# Nanobody substitutions against an enterobacterial gene expression modulator

The target, a gene expression modulator from Enterobacteriaceae: MNKMDLVRQLRKIKSADNLDKVAEHMEMKLSGDDRFILREAADHRRAEIAMNRFFDRVPKEAWKYVR

The starting binder, a 123-residue nanobody: DVQLVESGGGLVQPGGSLRLSCVASGFTLSKFSVGWVRQAPGKGLEWVSDINPDGDLLYADSVKGRFAISRDNAKNTLYLQMNRLKPEDTAVYYCARHSPLSRRRGIDPESIAGQGTQVTVSS

Predicted complex (target, then binder):
Amino acid sequence: MNKMDLVRQLRKIKSADNLDKVAEHMEMKLSGDDRFILREAADHRRAEIAMNRFFDRVPKEAWKYVR
Amino acid sequence: DVQLVESGGGLVQPGGSLRLSCVASGFTLSKFSVGWVRQAPGKGLEWVSDINPDGDLLYADSVKGRFAISRDNAKNTLYLQMNRLKPEDTAVYYCARHSPLSRRRGIDPESIAGQGTQVTVSS
Repeated sequence: MNKMDLVRQLRKIKSADNLDKVAEHMEMKLSGDDRFILREAADHRRAEIAMNRFFDRVPKEAWKYVR
Repeated sequence: DVQLVESGGGLVQPGGSLRLSCVASGFTLSKFSVGWVRQAPGKGLEWVSDINPDGDLLYADSVKGRFAISRDNAKNTLYLQMNRLKPEDTAVYYCARHSPLSRRRGIDPESIAGQGTQVTVSS
């Protein structure tokens, strides 16, 4: 499972609330390392929503706006 | 088998310091966001700090400037240096694979595979 492939799929989702719901459902279907890879991808996408732009790598400063 | 073994807790007076260790096995620490969460008596889990695969260090506002997270990839070990400890820091500390966005869904038992280490700050 590749984190950035998941991020690209999640880019269809435009709101943090919808992202959280979709990620929760996806996570329930996964186990082991794949659950944590999904969590990383969802957090990446949430940072993109908060900053209203796409990132290849989320800047450290962006994380404070997601909290 | 994923294991996380926390150690280094203890009883310390306010203003004191402790260094926590977390030895991980069954996965490579540097491939995931890993960090520390804590549970004070009668409270839920609270996110403390993370280090992500890119090496960015993130802290909860309540510990920023007092705690320092670090990682030794060769030993697959995570550390938390805790300085200027306050009574409010009293908790069981767990290491876990977790996102900086810990308000999402909390932490399931699979994330917290160890027993934690007790930190008690009391005069």

The site is mostly helical. It mixes acidic target residues (Asp33, Glu40, Asp43), basic ones (Arg35, Arg39, Arg46, Lys60) and hydrophobic ones (Phe36, Ile37, Trp63), while loops contribute Arg57, Val66 and Arg67. Numbering runs sequentially along each chain and follows no antibody scheme.

All structures and binding outcomes here are computed predictions, and none comes from an experiment. Each candidate is made from the best design so far, called the template, and compared with it. Substitutions are always in the binder.

## Ser33 to Thr

Q: Binder Ser33 hydrogen-bonds to target Glu40 through both backbone and side chain. What happens when Thr adds a methyl group?

A: The substitution is predicted to strengthen binding, and this candidate becomes the template. Thr bonds to Glu40 in the same way, so the gain may come from its branched side chain holding the hydroxyl more steadily.

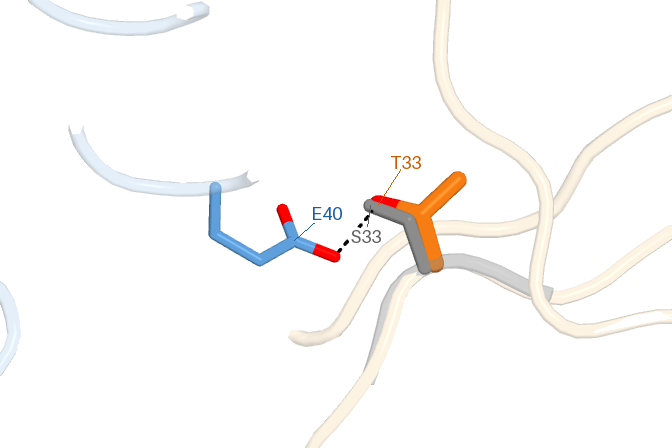
Ser33 to Thr beside target Glu40, with the old side chain gray, the new one orange and the target blue. The close-ups each come from a single predicted structure, whose polar contacts are dashed; the text follows the consensus of the predictions, so the two can differ.

## Phe32 to Ile

Q: Binder Phe32 rests against target Asp33, Phe36 and Ile37. How does Ile, also hydrophobic, compare?

A: Ile is predicted to weaken binding, so Phe stays. The complex cannot be modelled reliably, leaving the new contacts unknown. A broad ring plausibly covers this helical patch better than a smaller, branched chain.

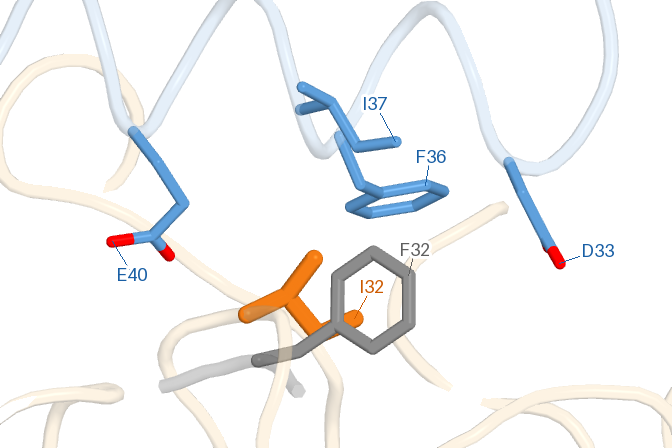
Phe32 to Ile, with target Asp33, Phe36, Ile37 and Glu40.

## Tyr59 to Gly and Arg103 to Ala

Q: Binder Tyr59 has no consistent target contact, while Arg103 lies against target Arg67, another positive residue. What does trimming them to Gly and Ala do?

A: Predicted binding is essentially unchanged, and the template is kept. Neither new residue engages the target steadily. Lost packing and relieved repulsion may offset each other at position 103.

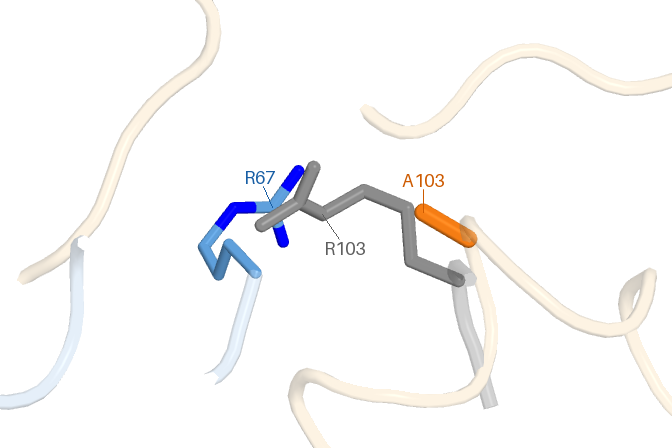
Arg103 to Ala, with target Arg67.

## Leu57 to Tyr

Q: Binder Leu57 only grazes target Lys60. How does the larger Tyr fare?

A: This substitution is predicted to weaken binding and is set aside. Tyr makes equally little contact with Lys60, and elsewhere binder Ser111 loses its hydrogen bond to target Arg39. The local contacts offer no clear explanation.

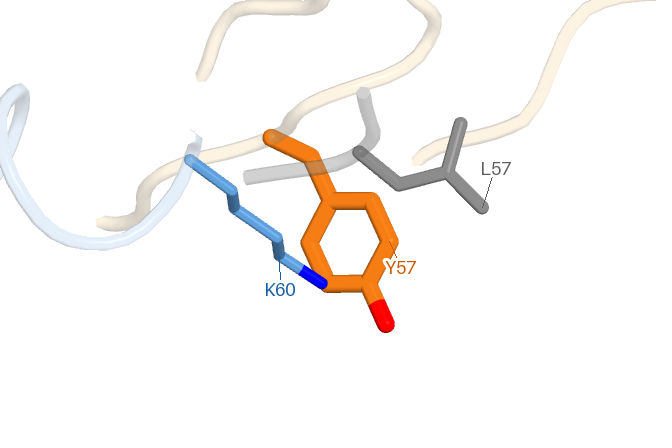
Leu57 to Tyr, with target Lys60.

## Ser111 to Ala

Q: Binder Ser111 forms a hydrogen bond with target Arg39. What follows when Ala removes its hydroxyl?

A: The change is predicted to weaken binding greatly, and the template keeps Ser. No trustworthy arrangement of the complex emerges. The hydroxyl may help seat this particular template, although there are no reliable contacts against which to check that idea.

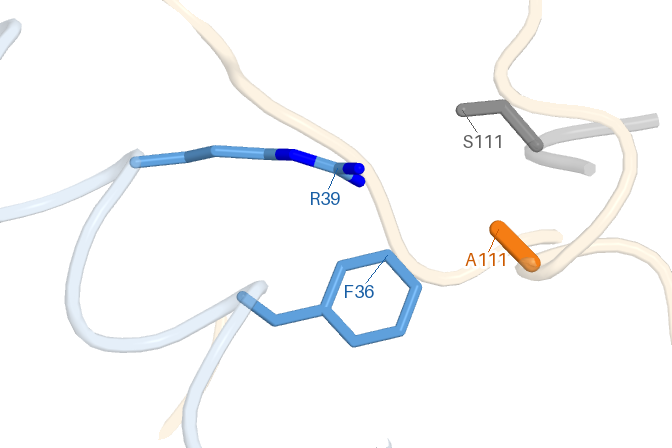
Ser111 to Ala, with target Phe36 and Arg39.

## Pro53 to Ser and Leu58 to Phe

Q: Binder Pro53 lightly touches target Glu40, and Leu58 just reaches target Trp63. What do Ser and Phe do in their places?

A: Together they are predicted to strengthen binding greatly, and both enter the template. Ser53 has no lasting target contact, but Phe58 lies against target Lys60 and Trp63, and binder Leu101 gains packing with Trp63 and Val66. Binder Arg103 leaves target Arg67, and Ser111 loses its bond to Arg39, so that bond is not always needed. An aromatic ring probably suits the tryptophan and the lysine's carbon chain, though neither substitution is tested alone.

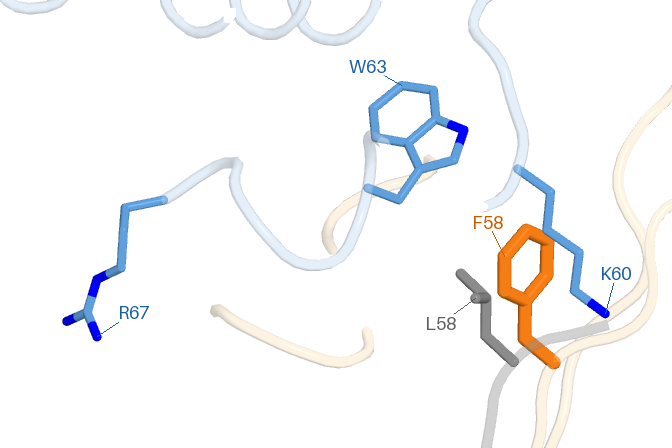
Leu58 to Phe, with target Lys60, Trp63 and Arg67.

## Phe27 to Arg and His98 to Val

Q: Binder Phe27 brushes target Asp33, and His98 brushes target Glu40. What comes of replacing them with Arg and Val?

A: The pair is predicted to weaken binding and is dropped. Both contacts remain marginal, with no salt bridge from the new Arg, and binder Ser99 stops packing against target Arg39. Either original residue might support the shape of a binding loop.

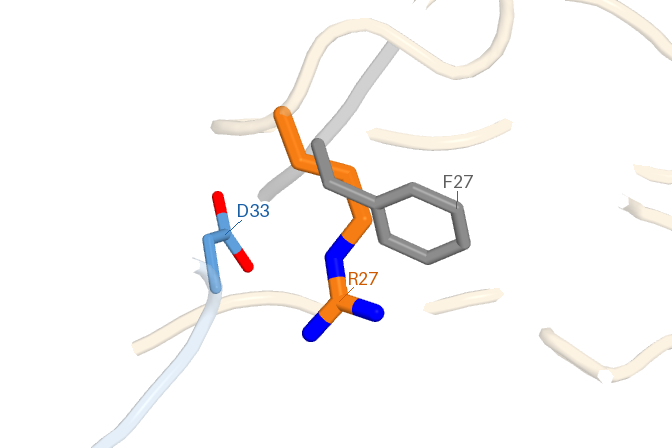
Phe27 to Arg, with target Asp33.

## Ser99 to Tyr

Q: Binder Ser99 sits against target Arg39 and hydrogen-bonds to target Asp43. What happens with Tyr, which carries its hydroxyl on a ring?

A: Weaker binding is predicted, so Ser remains. Tyr loses both contacts and only skims target Arg67, against which binder Leu101 now also packs. The ring is probably too long to put its hydroxyl where Asp43 can use it.

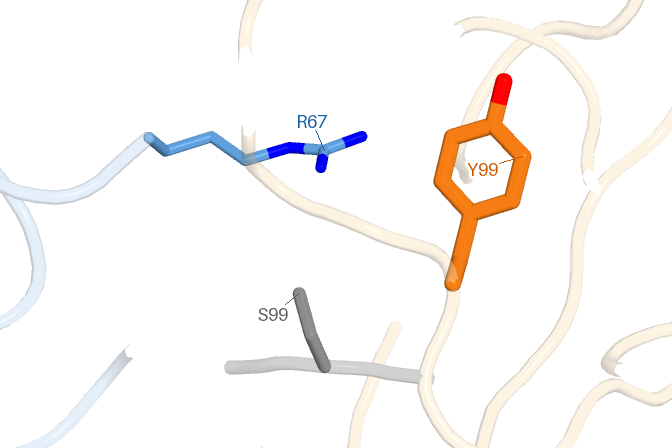
Ser99 to Tyr, with target Arg67 and the old binder overlaid on the new pose.

## Leu101 to Trp and Arg104 to Leu

Q: Binder Leu101 makes a backbone hydrogen bond to target Asp43 and nestles among Asp43, Arg46, Trp63 and Val66. Binder Arg104 bonds to the target backbone at Trp63, Lys64 and Val66, and leans on Lys64. How do Trp101 and Leu104 compare?

A: They are predicted to weaken binding, and the template stands. Trp101 retains packing with Asp43, Trp63 and Val66 but loses Arg46 and the hydrogen bond. Leu104 turns to target Ala23 and Glu24, and binder Pro100 leaves Trp63. Binder Arg103 gains a salt bridge to target Asp20 and Ser111 meets target Phe36, but these gains apparently fail to repay the loop's rearrangement.

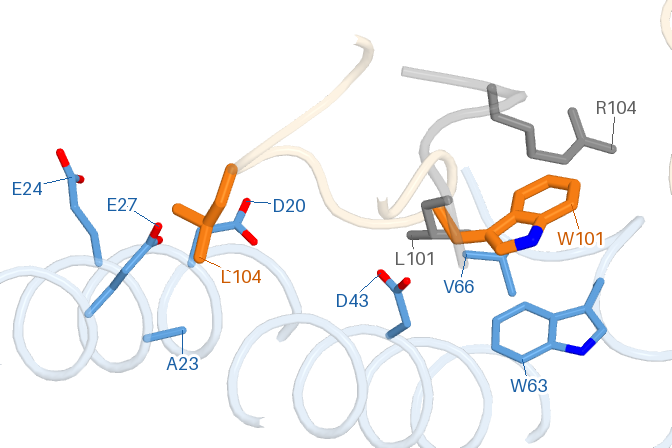
Leu101 to Trp and Arg104 to Leu, with target residues including Ala23, Glu24, Asp43, Trp63 and Val66.

## Thr33 to Tyr

Q: Binder Thr33 holds target Glu40 through backbone and side-chain hydrogen bonds. What does Tyr do here?

A: It is predicted to weaken binding sharply, so Thr stays. Tyr keeps the backbone bond but trades the other for packing against target Glu40 and Asp43. Binder Asp108 gains a salt bridge to target Arg35, and Ser111 packs against target Phe36. A short, well-placed hydroxyl seems worth more than these additions.

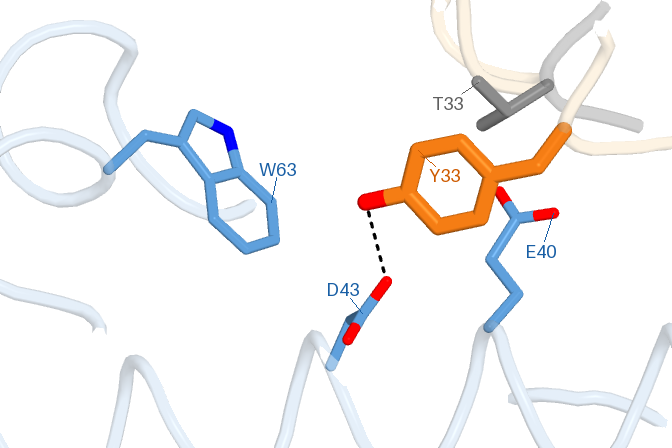
Thr33 to Tyr, with target Glu40, Asp43 and Trp63.

## Arg103 to Leu

Q: In this template, binder Arg103 has only a glancing contact with target Trp63. What is the effect of Leu?

A: Predicted binding weakens greatly, and Arg is retained. Leu merely brushes target Arg67, so the contacts do not explain the drop. Lost charge alone is a doubtful cause, since Ala was tolerated here in an earlier paired candidate.

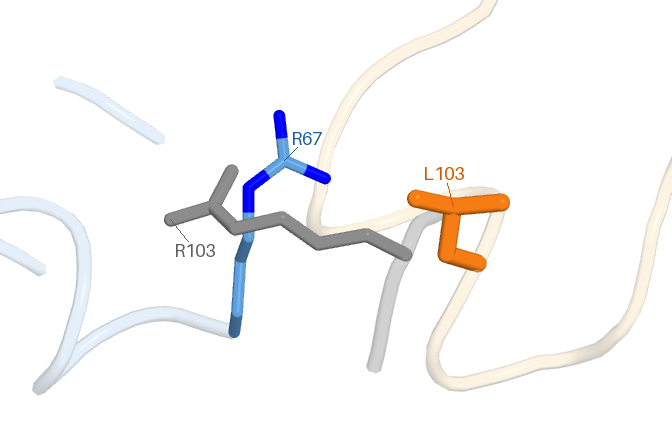
Arg103 to Leu, with target Arg67 and the old binder overlaid on the new pose.

## Phe58 to Tyr and Arg104 to Ile

Q: Binder Phe58 lies against target Lys60 and Trp63, while Arg104 touches target Lys64 and bonds to the backbone of Trp63, Lys64 and Val66. How does a candidate with Tyr58 and Ile104 fare?

A: The substitutions are predicted to strengthen binding, and both are carried forward. Tyr58 preserves the ring's contacts, whereas Ile104 only skims target Val66 and Arg67. The arginine's hydrogen bonds appear dispensable, perhaps because pinning a flexible, charged chain has a cost. The gain could come from either position.

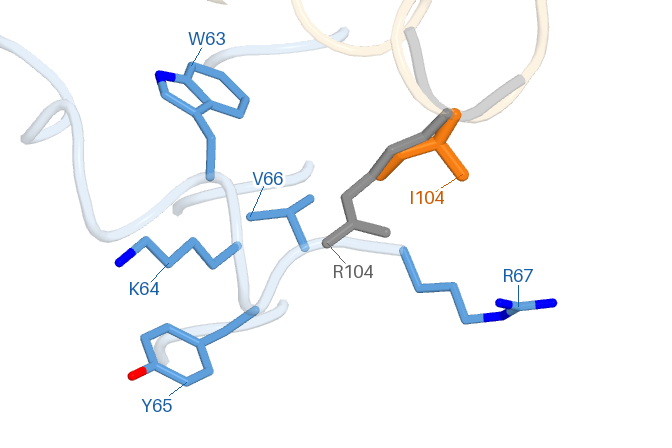
Arg104 to Ile, with target Trp63, Lys64, Tyr65, Val66 and Arg67.

## Asp54 to Tyr

Q: Binder Asp54 both packs against target Arg57 and forms a salt bridge with it. What happens when uncharged Tyr takes over?

A: Tyr is predicted to strengthen binding and joins the template. The salt bridge disappears while the packing persists. An aromatic face can attract arginine's flat, positive group and is cheaper to remove from water than a carboxylate, which may explain the preference.

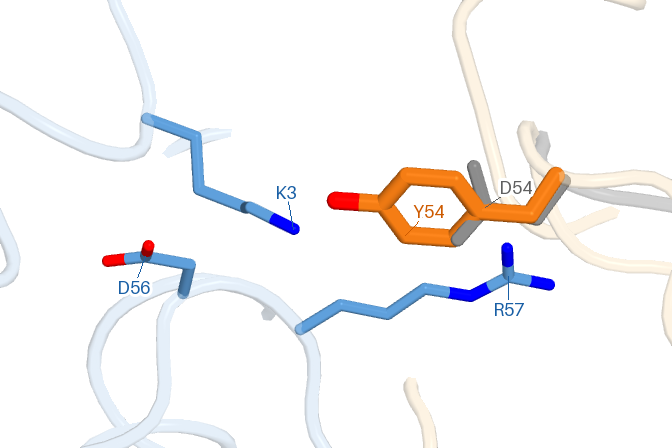
Asp54 to Tyr, with target Lys3, Asp56 and Arg57.

## Leu101 to Ile and Arg105 to Lys

Q: Binder Leu101 contacts target Asp43, Arg46, Trp63 and Val66, and binder Arg105 rests against Arg46 despite their like charges. What do the chemically similar Ile and Lys do?

A: They are predicted to weaken binding severely, and neither is kept. Ile101 maintains the backbone bond to Asp43 and most packing but loses Trp63. Lys105 leaves Arg46, hardly reaching target Asp20 and Arg67, and binder Ser111 loses target Phe36. Exact shape seems to matter at one or both substituted positions.

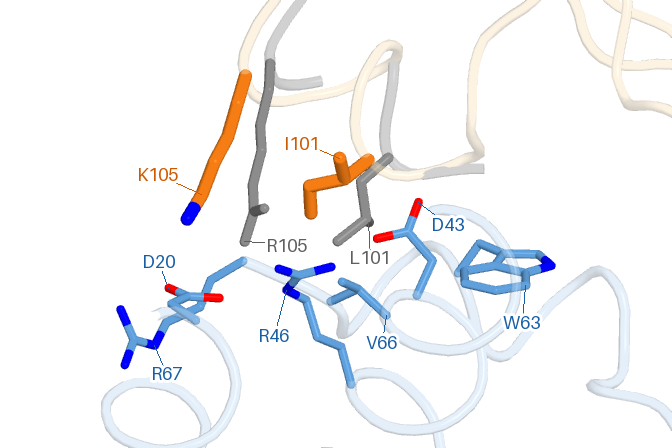
Leu101 to Ile and Arg105 to Lys, with target Asp20, Asp43, Arg46, Trp63, Val66 and Arg67.

## Tyr54 to Asp and Asp56 to Asn

Q: Binder Tyr54 leans on target Arg57, while binder Asp56 forms a salt bridge with Arg57 and touches target Lys60. What if Asp54 and Asn56 move the negative charge along the loop?

A: Much weaker binding is predicted, leaving the template as it is. The binder shifts, bringing both residues against target Trp63, to which Asp54 hydrogen-bonds. Binder Leu57 loses a backbone bond to Lys60, Tyr58 loses its packing there, and Ser99 parts from target Arg39. Removing both partners of Arg57 probably unseats the loop.

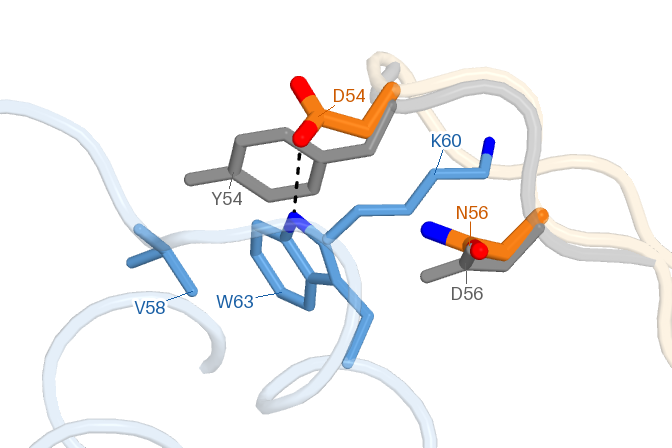
Tyr54 to Asp and Asp56 to Asn, with target Val58, Lys60 and Trp63 and the old binder overlaid on the new pose.

## Leu57 to Arg and Ser99 to Glu

Q: Binder Leu57 makes a backbone hydrogen bond to target Lys60, and Ser99 touches target Arg39 and bonds to Asp43. How do the charged Arg57 and Glu99 fare?

A: This pair is predicted to weaken binding greatly and is discarded. The new Arg scarcely reaches Lys60, and Glu99 finds no stable partner. Binder Asp56 and Arg105 lose their packing against target Lys60 and Arg46, respectively. Repulsion may contribute, since each new charge replaces a residue bonded to a target residue of that same charge.

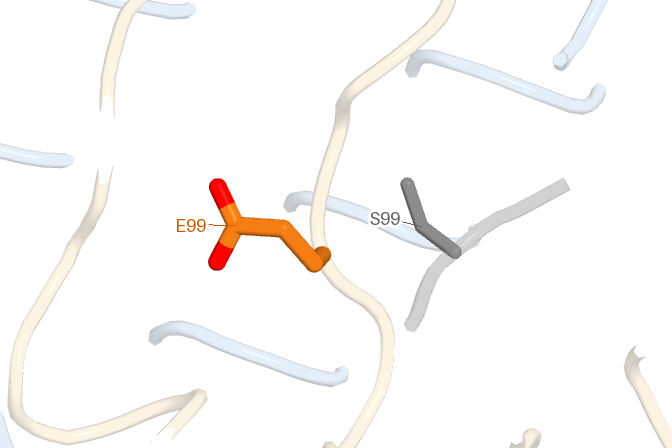
Ser99 to Glu, with the old binder overlaid on the new pose and no target residue near enough to draw.

## Asp56 to Glu

Q: Binder Asp56 pairs with the charge of target Arg57 and lies against target Lys60. What does lengthening it to Glu do?

A: Predicted binding stays about level, and the template retains Asp. Glu makes the same contacts, suggesting that this position accommodates an acid of either length.

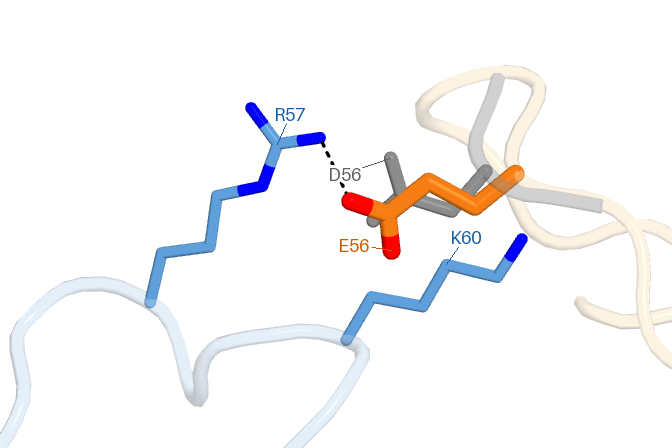
Binder Asp56 to Glu, with target Arg57 and Lys60.

## Tyr54 to Phe

Q: Binder Tyr54 rests on target Arg57. What happens when Phe removes the hydroxyl?

A: The substitution makes little difference to predicted binding, so Tyr stays. Phe still lies against Arg57, although binder Arg105 loses its packing with target Arg46. The ring, more than the hydroxyl, seems to account for the advantage over Asp.

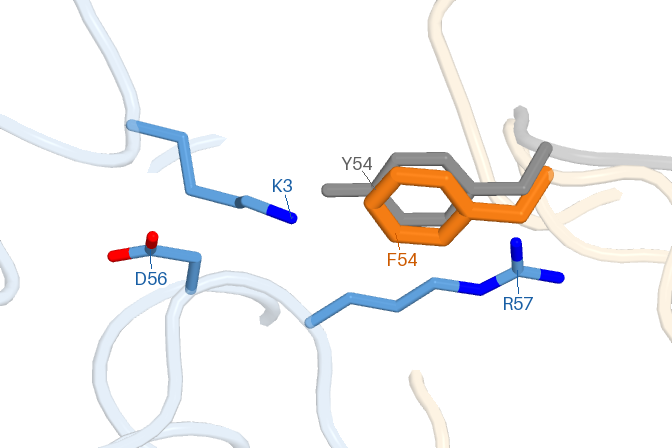
Tyr54 to Phe, with target Lys3, Asp56 and Arg57.

## His98 to Thr

Q: Binder His98 makes only faint contact with target Glu40. How does the smaller Thr compare?

A: Binding is predicted to be much the same, and His is kept. Thr touches Glu40 just as lightly, so this side chain probably contributes little directly.

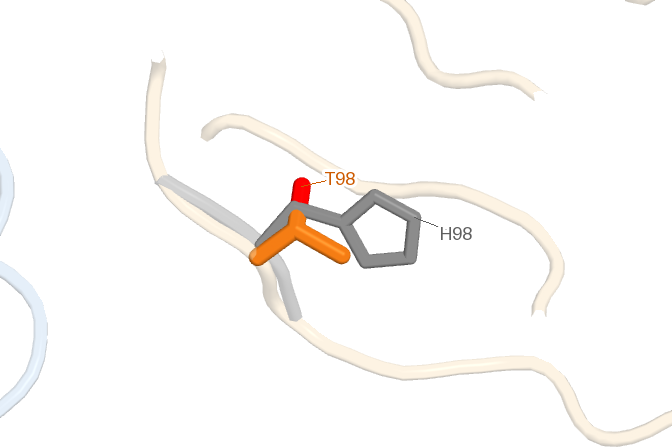
His98 to Thr, with no target residue near enough to draw.

## The best design and what the target wants

The best design is the template formed by Asp54 to Tyr. Relative to the start, it also carries Ser33 to Thr, Pro53 to Ser, Leu58 to Tyr and Arg104 to Ile. Together these are predicted to strengthen binding greatly, and the interface is modelled with confidence.

Its sequence: DVQLVESGGGLVQPGGSLRLSCVASGFTLSKFTVGWVRQAPGKGLEWVSDINSYGDLYYADSVKGRFAISRDNAKNTLYLQMNRLKPEDTAVYYCARHSPLSRIRGIDPESIAGQGTQVTVSS

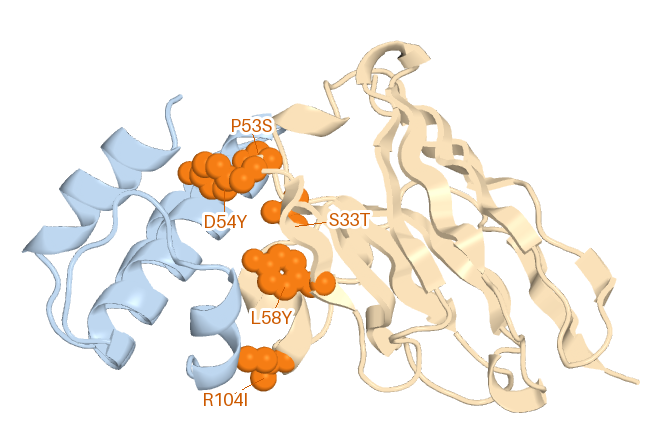
The whole final complex, with the target pale blue, the binder pale orange and the side chains that differ from the start as orange spheres.

The predictions favor aromatic rings at binder position 32, against target Phe36 and Ile37, and at 54, against target Arg57. A ring at 58 also appears to suit target Lys60 and Trp63, though that evidence comes from paired substitutions. Along the target helix they favor small hydroxyl-bearing residues: binder Thr33 for Glu40, Ser99 for Asp43 and Ser111 near Arg39.

Binder Leu101 fits among target Asp43, Arg46, Trp63 and Val66, and either Asp or Glu at binder position 56 can pair with target Arg57. Further salt bridges, never varied here, join binder Arg97, Asp108 and Glu110 to target Asp33, Arg39 and Arg35, respectively.

The predictions argue against Ile at binder position 32, bulky Tyr at 33, 57 or 99, Leu at 103 and Ala at 111. Paired substitutions also suggest caution about replacing Leu101 or Arg105, placing new charges beside like ones, or depriving target Arg57 of both its aromatic and its acidic partner.